Mutating a minibinder against a clathrin heavy chain domain

The starting design is a 72-residue minibinder that rests helices 1, 4 and 5 against a largely helical patch of its target, a eukaryotic clathrin heavy chain linker core motif domain-containing protein. All structures here are computed, and every verdict on binding comes from a predicted score, not a measurement.

Target: MRQVQTQNNKSVNEALNQVLIDEEDYAGLRASIDAYDNFDNIALAQQLEKHELLEFRRISAYLYKGNNRWKQSVELCKKDKLYKDAMEYAAESRQPEIAEELLAYFLDNKLHDCFAASLCQMYDLLHPDVILEMAWKHKIMDFAMPYMIQVMRDYHSRVRAHICIYYHE

Starting design: SNPFKRYFGDEELYERFERARDSGDRRELRRILEELESSDDFYDRSFAITAVAFLVVDYGKTREELRARLRQ

Here is the predicted structure of the unmutated complex.
């Protein structure tokens, strides 16, 4: 039976993906979707987000992220307590609003270590004054201190570089 | 580029920590944290909090459970 002889055929990819799901082969599914991207990504993500196995739901969040559905991806990660993925995908979104919402979520749920790690992971998206207020309000300044020091170092370094260029041209 | 790298004052220490994280080398992770926590440099001692935070996130454990696991 000849199905399709092209390497990235939509019908073949979708059939294979469903077989891998039926066989509970999430490692195989991840490899398939990375190798062959011609399939309805969002439909697959919607199917997988309801799956009973965590690893398929992790692939759902990955598919949403790859299709610029950043908010849905991060929300799925939060629901499954996949906080490493949540902060990674929030950082990749390059959207400060998603980053700040995730930080607020960690603080509201007393996940102070997730907050501290997120400050580092999402560093370039954050406004230091907002972070200072969050840390002060929740009485966890020690978890924010490495971030605040690095912010100060970066600003000091940038000011010195500009001064050096101005005076030594 | 890697946001975590900028927090290390020493690129060699960064590479040490990342190798230990990737391989799950608990003894080396414990050594690195002890070096940070005993440092004369305030930033190193403060940064130990961030380093532990990443490990807590990696392992999905409480901070105390993580510390106990690293002591083995």
């Amino acid at each position: 039976m000849r199905q399709v002889q092209t390497q990235n055929n939509k019908s073949v990819n979708e059939a294979l993906n469903q077989v891998l799901i039926d066989e509970e082969d999430y490692a195989g599914l991840r490899a398939s979707i990375d190798a062959y991207d011609n399939f309805d990504n969002i439909a697959l993500a919607q199917q997988l987000e309801k799956h009973e196995l965590l690893e398929f739901r992790r692939i759902s969040a990955y598919l949403y992220k790859g299709n610029n559905r950043w908010k849905q991806s991060v929300e799925l990660c939060k629901k499954d307590k996949l906080y490493k993925d949540a902060m990674e995908y929030a950082a990749e979104s390059r959207q400060p609003e998603i980053a700040e919402e995730l930080l607020a979520y960690f603080l509201d749920n007393k996940l102070h270590d997730c907050f501290a790690a997120s400050l580092c992971q999402m560093y370039d998206l954050l406004h230091p004054d907002v972070i200072l207020e969050m840390a002060w309000k929740h009485k966890i300044m020690d978890f924010a201190m490495p971030y605040m020091i690095q912010v100060m170092r970066d600003y000091h370094s940038r000011v010195r570089a500009h001064i050096c260029i101005y005076y030594h041209e | 580029s890697n946001p975590f790298k900028r927090y290390f004052g020493d690129e060699e220490l960064y590479e040490r920590f990342e190798r230990a994280r990737d391989s799950g080398d608990r003894r080396e992770l414990r050594r690195i944290l002890e070096e940070l926590e005993s440092s004369d440099d305030f930033y190193d001692r403060s940064f130990a909090i961030t380093a532990v935070a990443f490990l807590v996130v990696d392992y999905g454990k409480t901070r105390e459970e993580l510390r106990a696991r690293l002591r083995q």

From binder helix 1, P3, F4 and Y7 gather around target C120. Helix 4 lays F42 and Y43 on target I149, I49 on target F143, and F54 on target A117. Binder D58 and R63 form salt bridges with target K84 and D113, respectively. Each mutant is made from the template, the best binder so far, and compared with it.

What does Y43→M + S46→F do?

Result: The mutant is inferior by the score. F46 packs against target M145, P146 and I149, but M43 loses the tyrosine's contacts with target P146 and R153. Binder F42 also leaves M145 and I149, so the new ring may be displacing its neighbour.

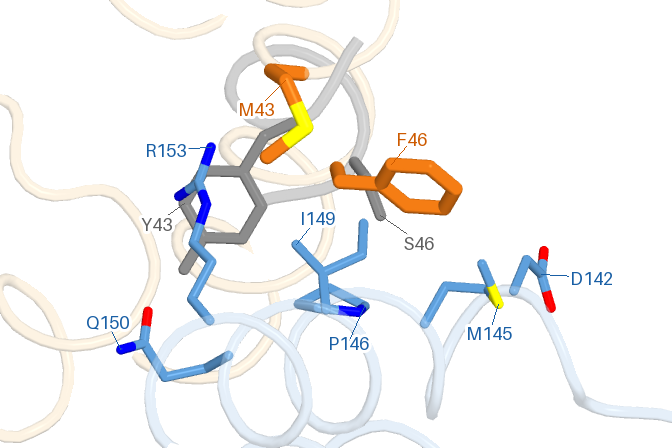
S46→F + Y43→M near target M145, P146 and I149, with old side chains gray, new ones orange and target residues blue. These views use one predicted model apiece and draw its polar contacts as dashes; the description keeps to bonds found in a majority of the models.

How does S46→R fare?

Result: By the score, it is inferior. Where serine only grazes the target, arginine gains a salt bridge with D142 and packing on M145. These contacts do not explain the decline.

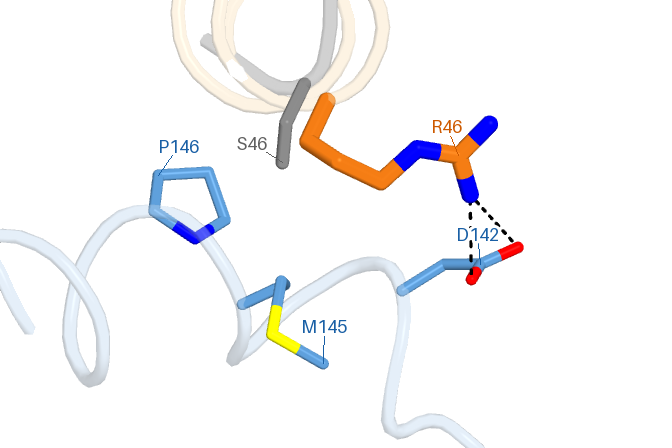
S46→R beside target D142, M145 and P146.

What follows from A53→M?

Result: This mutant is far inferior by the score. Alanine sits against target D113, whereas the methionine version cannot be placed on the target with confidence. There may be room for only a small side chain.

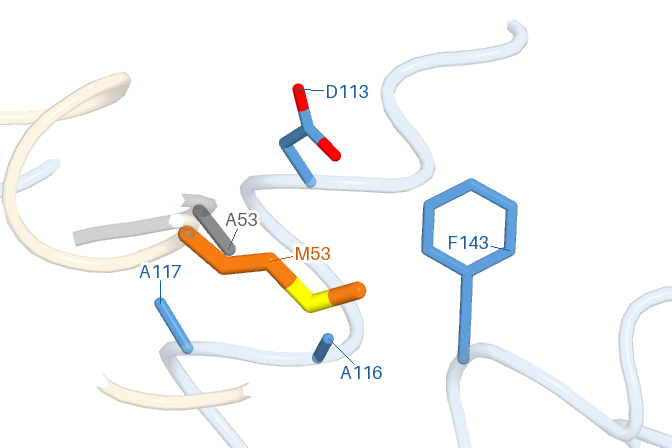
A53→M among target D113, A116, A117 and F143.

What about R6→W + V56→Q?

Result: The pair scores as far inferior, with no reliable binding arrangement. In the template, R6 touches target Y123 and pairs with D124, while V56 rests on target D113. Tryptophan cannot keep that salt bridge, though either mutation could be responsible.

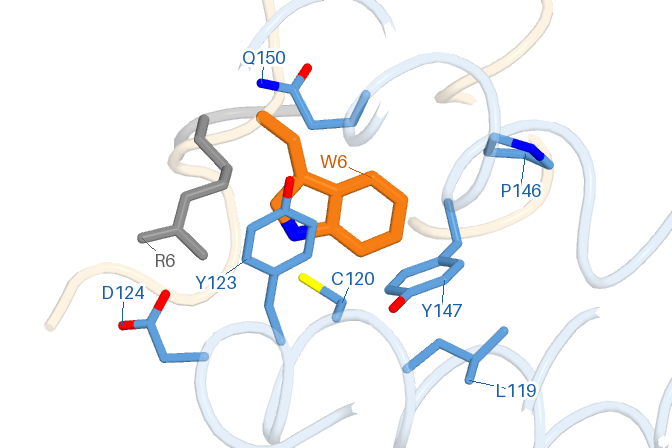
R6→W near target Y123, D124 and Q150.

How does F42→M + Y43→W + A53→L compare?

Result: It is far inferior by the score, and its placement is uncertain. Both binder rings on target I149 change, and position 53 grows beside target D113. Crowding there would fit A53→M, but it is not isolated here.

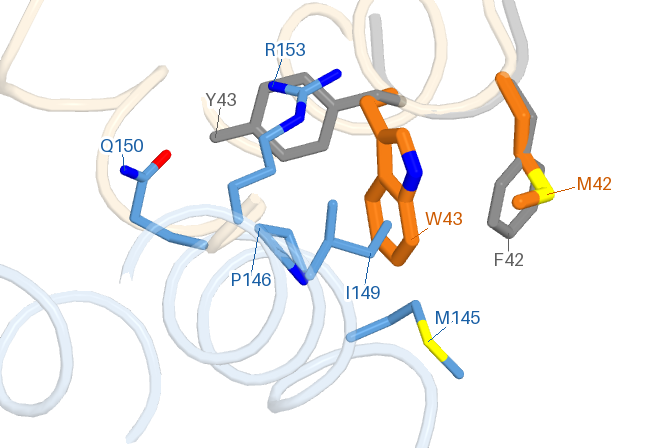
Y43→W + F42→M, laid onto the template's pose, near target M145, I149 and R153.

What happens with Y7→W + V56→G + R63→M?

Result: The score rates it far inferior, and no dependable pose emerges. The mutations enlarge a ring lying against target C120, P146, Y147 and Q150, and strip both valine packing and a salt bridge from target D113. Any of these could matter.

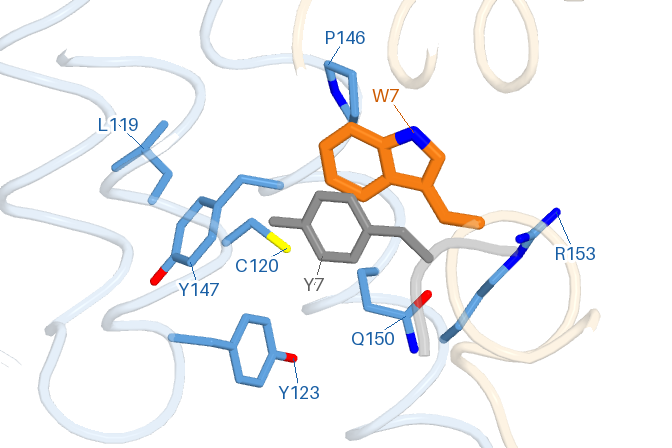
Y7→W, laid onto the template's pose, near target C120, P146 and Y147.

Where does Y43→F + R63→F land?

Result: It is far inferior by the score, without a trustworthy pose. Position 43, on target P146, I149 and R153 in the template, loses just a hydroxyl. Position 63 loses the charge that pairs with target D113, a plausible but unproven cause.

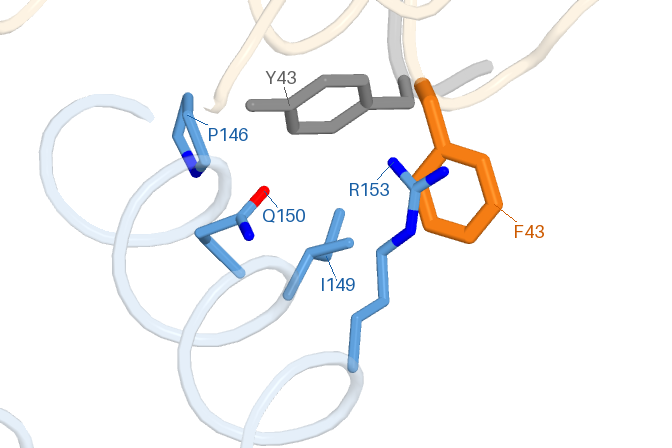
Y43→F beside target P146, I149, Q150 and R153.

What comes of P3→M + F54→L + R69→Y?

Result: Superior by the score, this mutant becomes the template. Proline touches target C120 and Q121, while the longer, flexible methionine keeps C120 and reaches Y123 and Q150. L54 retains target A117 and C120, and Y69 makes no lasting contact. Binder T50 also picks up target C120, and A53 target A116, though F42 loses target M145. Methionine's reach may help, but the credit cannot be divided.

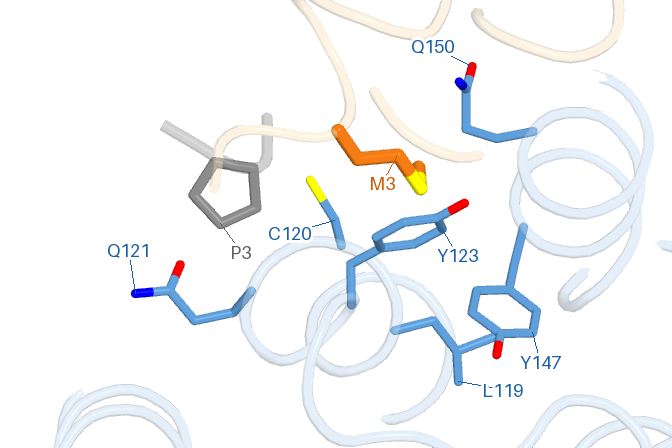
P3→M near target C120, Q121, Y123 and Q150.

What does M3→I change?

Result: The score is about level, so M3 stays. The shorter, branched isoleucine keeps only target Y123. Binder F42 and F47 gain target M145 and P146, respectively, which may compensate.

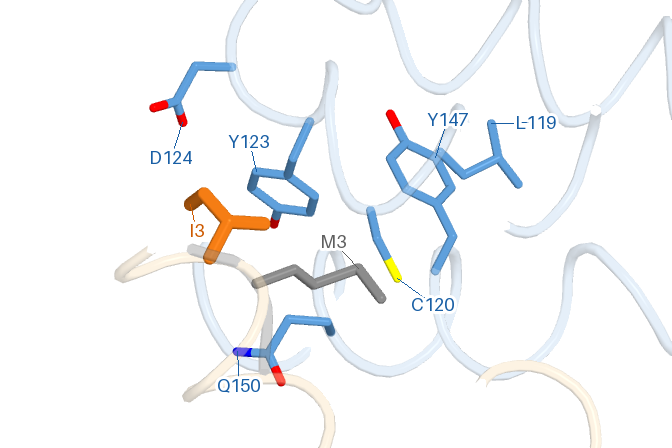
M3→I near target C120, Y123 and Q150.

How does S1→D + A53→E + D58→K fare?

Result: It proves far inferior by the score and finds no convincing pose. S1 has no stable contact to lose. Judging from the template, E53 would bring bulk and negative charge to target D113, and K58 would face target K84, so repulsion is plausible at both.

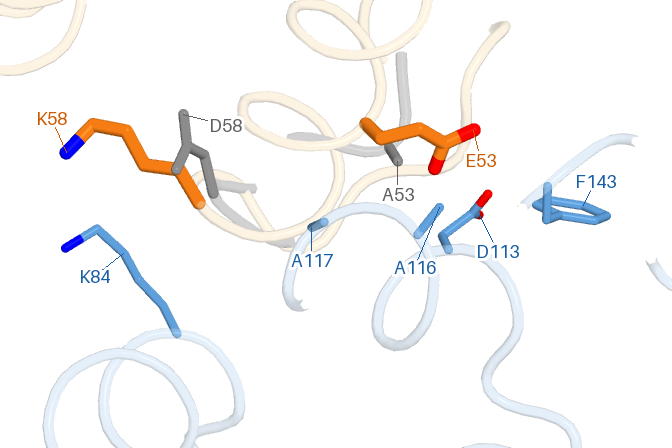
A53→E + D58→K near target K84, D113 and A116.

What about M3→R + Y7→F + Y43→E?

Result: The score hardly moves, and the template is kept. E43 adds a salt bridge with target R153, and F7 exchanges a backbone hydrogen bond to target Q150 for broad packing around C120 and P146. R3 trades methionine's packing for a hydrogen bond to the backbone of target Q121, but lies near the like-charged target R94. Gains and losses may cancel.

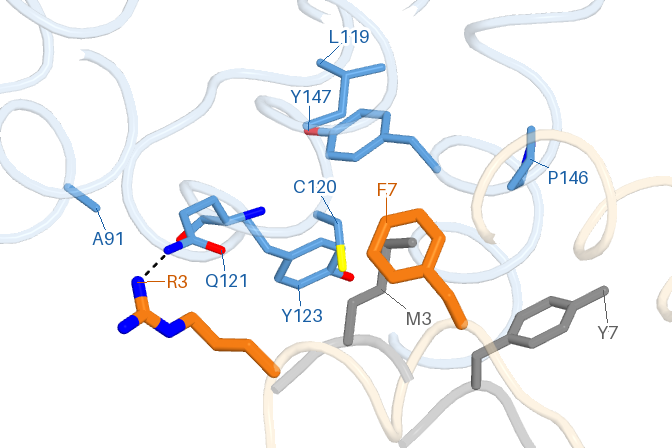
Y7→F + M3→R near target C120, Q121, Y123 and P146.

What follows from D58→E + A68→R?

Result: The mutant is superior by the score, and both mutations carry forward. E58 keeps the salt bridge to target K84 with a longer side chain, while R68 has no consistent target contact. Binder Y7 gains packing on target C120, P146 and Y147, as binder I49 loses P146 and T50 loses C120. The binder may settle differently, through either mutation.

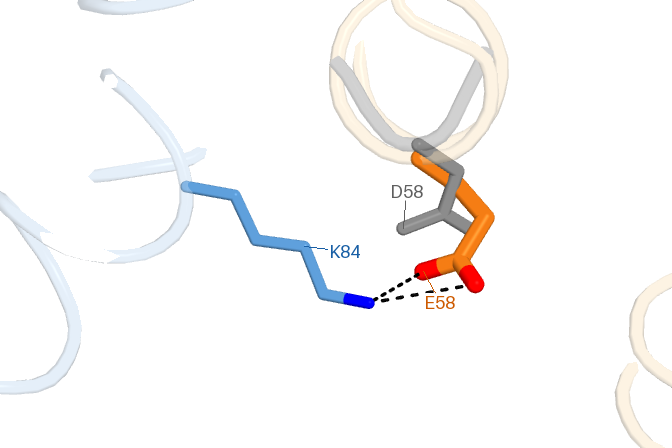
D58→E beside target K84.

What happens on reversing an earlier mutation with L54→F?

Result: By the score it is superior, making it the new template. Both side chains touch target A117 and C120, but the larger ring probably covers these small residues more fully. Binder M3 also gains target Q150, while R6 leaves target Y123.

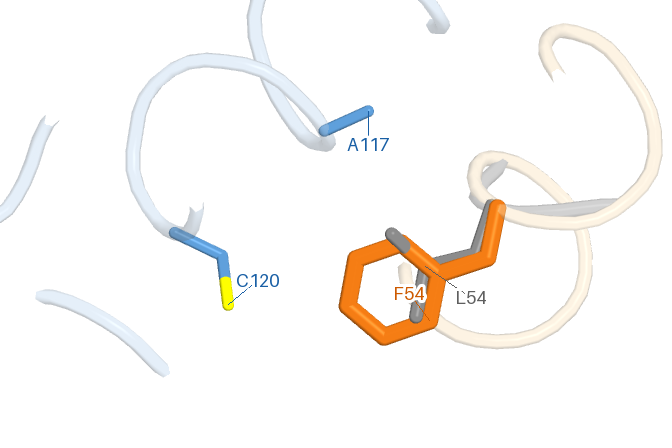
L54→F beside target A117 and C120.

How does R6→H + F42→Y + R63→E compare?

Result: The trio is far inferior by the score. In this template, R6 makes a backbone hydrogen bond to target Q150 and a salt bridge with D154, whereas histidine merely brushes Q150. Y42 keeps target M145 but loses I149, and E63 replaces the salt bridge to target D113 with a meeting of like charges.

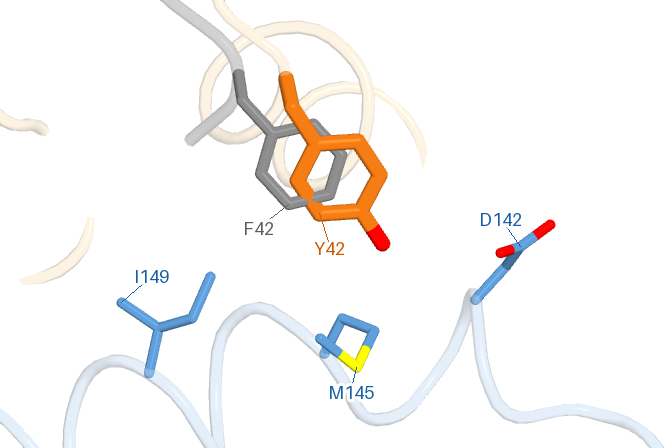
F42→Y near target D142, M145 and I149.

Where does I49→F + E58→R land?

Result: It scores as far inferior and cannot be positioned reliably. A ring may fit poorly where isoleucine meets target D142 and F143, and arginine would put a positive charge opposite target K84.

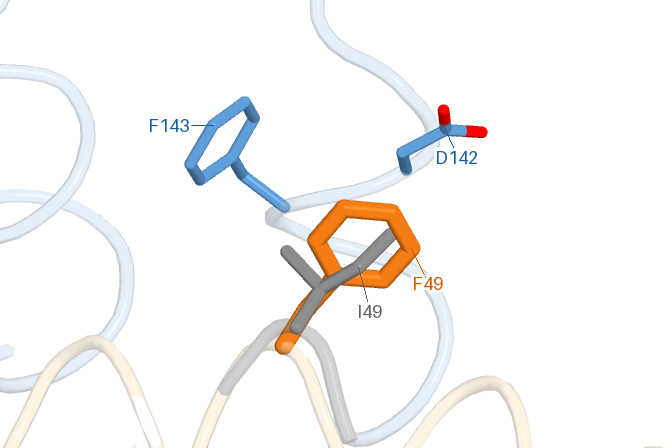
I49→F beside target D142 and F143.

What does R6→N do?

Result: This single mutation is far inferior by the score. Short, neutral asparagine loses the salt bridge to target D154 and only skims Q150, which binder M3 also loses. Arginine's length and charge appear important, consistent with the tryptophan and histidine mutants.

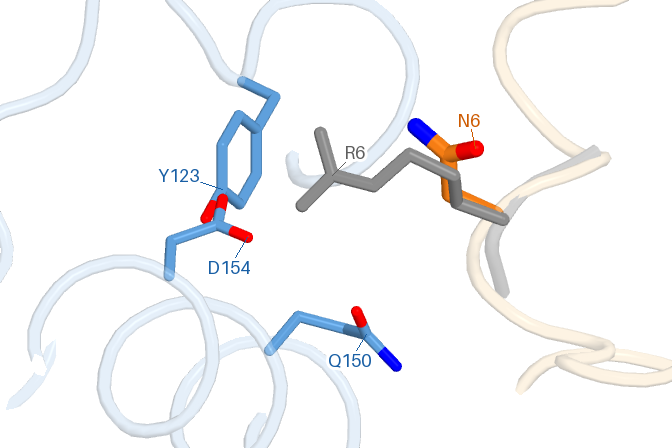
R6→N near target Y123, Q150 and D154.

The best design is the template left by L54→F, which differs from the start by P3→M + D58→E + A68→R + R69→Y. It is far superior to the start by the score, and its predicted interface is confident.

Final design: SNMFKRYFGDEELYERFERARDSGDRRELRRILEELESSDDFYDRSFAITAVAFLVVEYGKTREELRRYLRQ

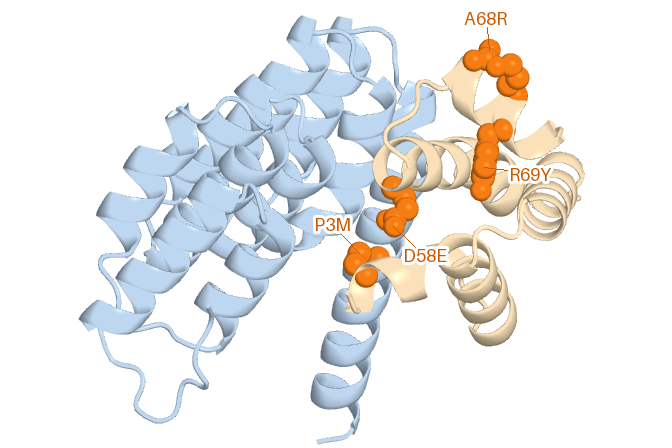
The final complex, with the target pale blue, the binder pale orange and side chains that differ from the start as orange spheres.

For this target, the predictions favor a hydrophobic centre bordered by complementary charges. Binder M3, F4, Y7 and F54 surround target C120, with phenylalanine preferred to leucine at 54 and isoleucine tolerated at 3. Binder F42 and Y43 cover target M145, P146 and I149, while the aliphatic I49, V56 and V57 extend the packing to target F143, D113 and M87.

Around that centre, the predictions favor arginine at binder position 6 for target D154, an acid at 58 for target K84, and arginine at 63 for target D113, though only position 6 is tested alone. They argue against enlarging binder A53, putting bulky residues at 46, replacing R6, or reversing the charge at 58 or 63.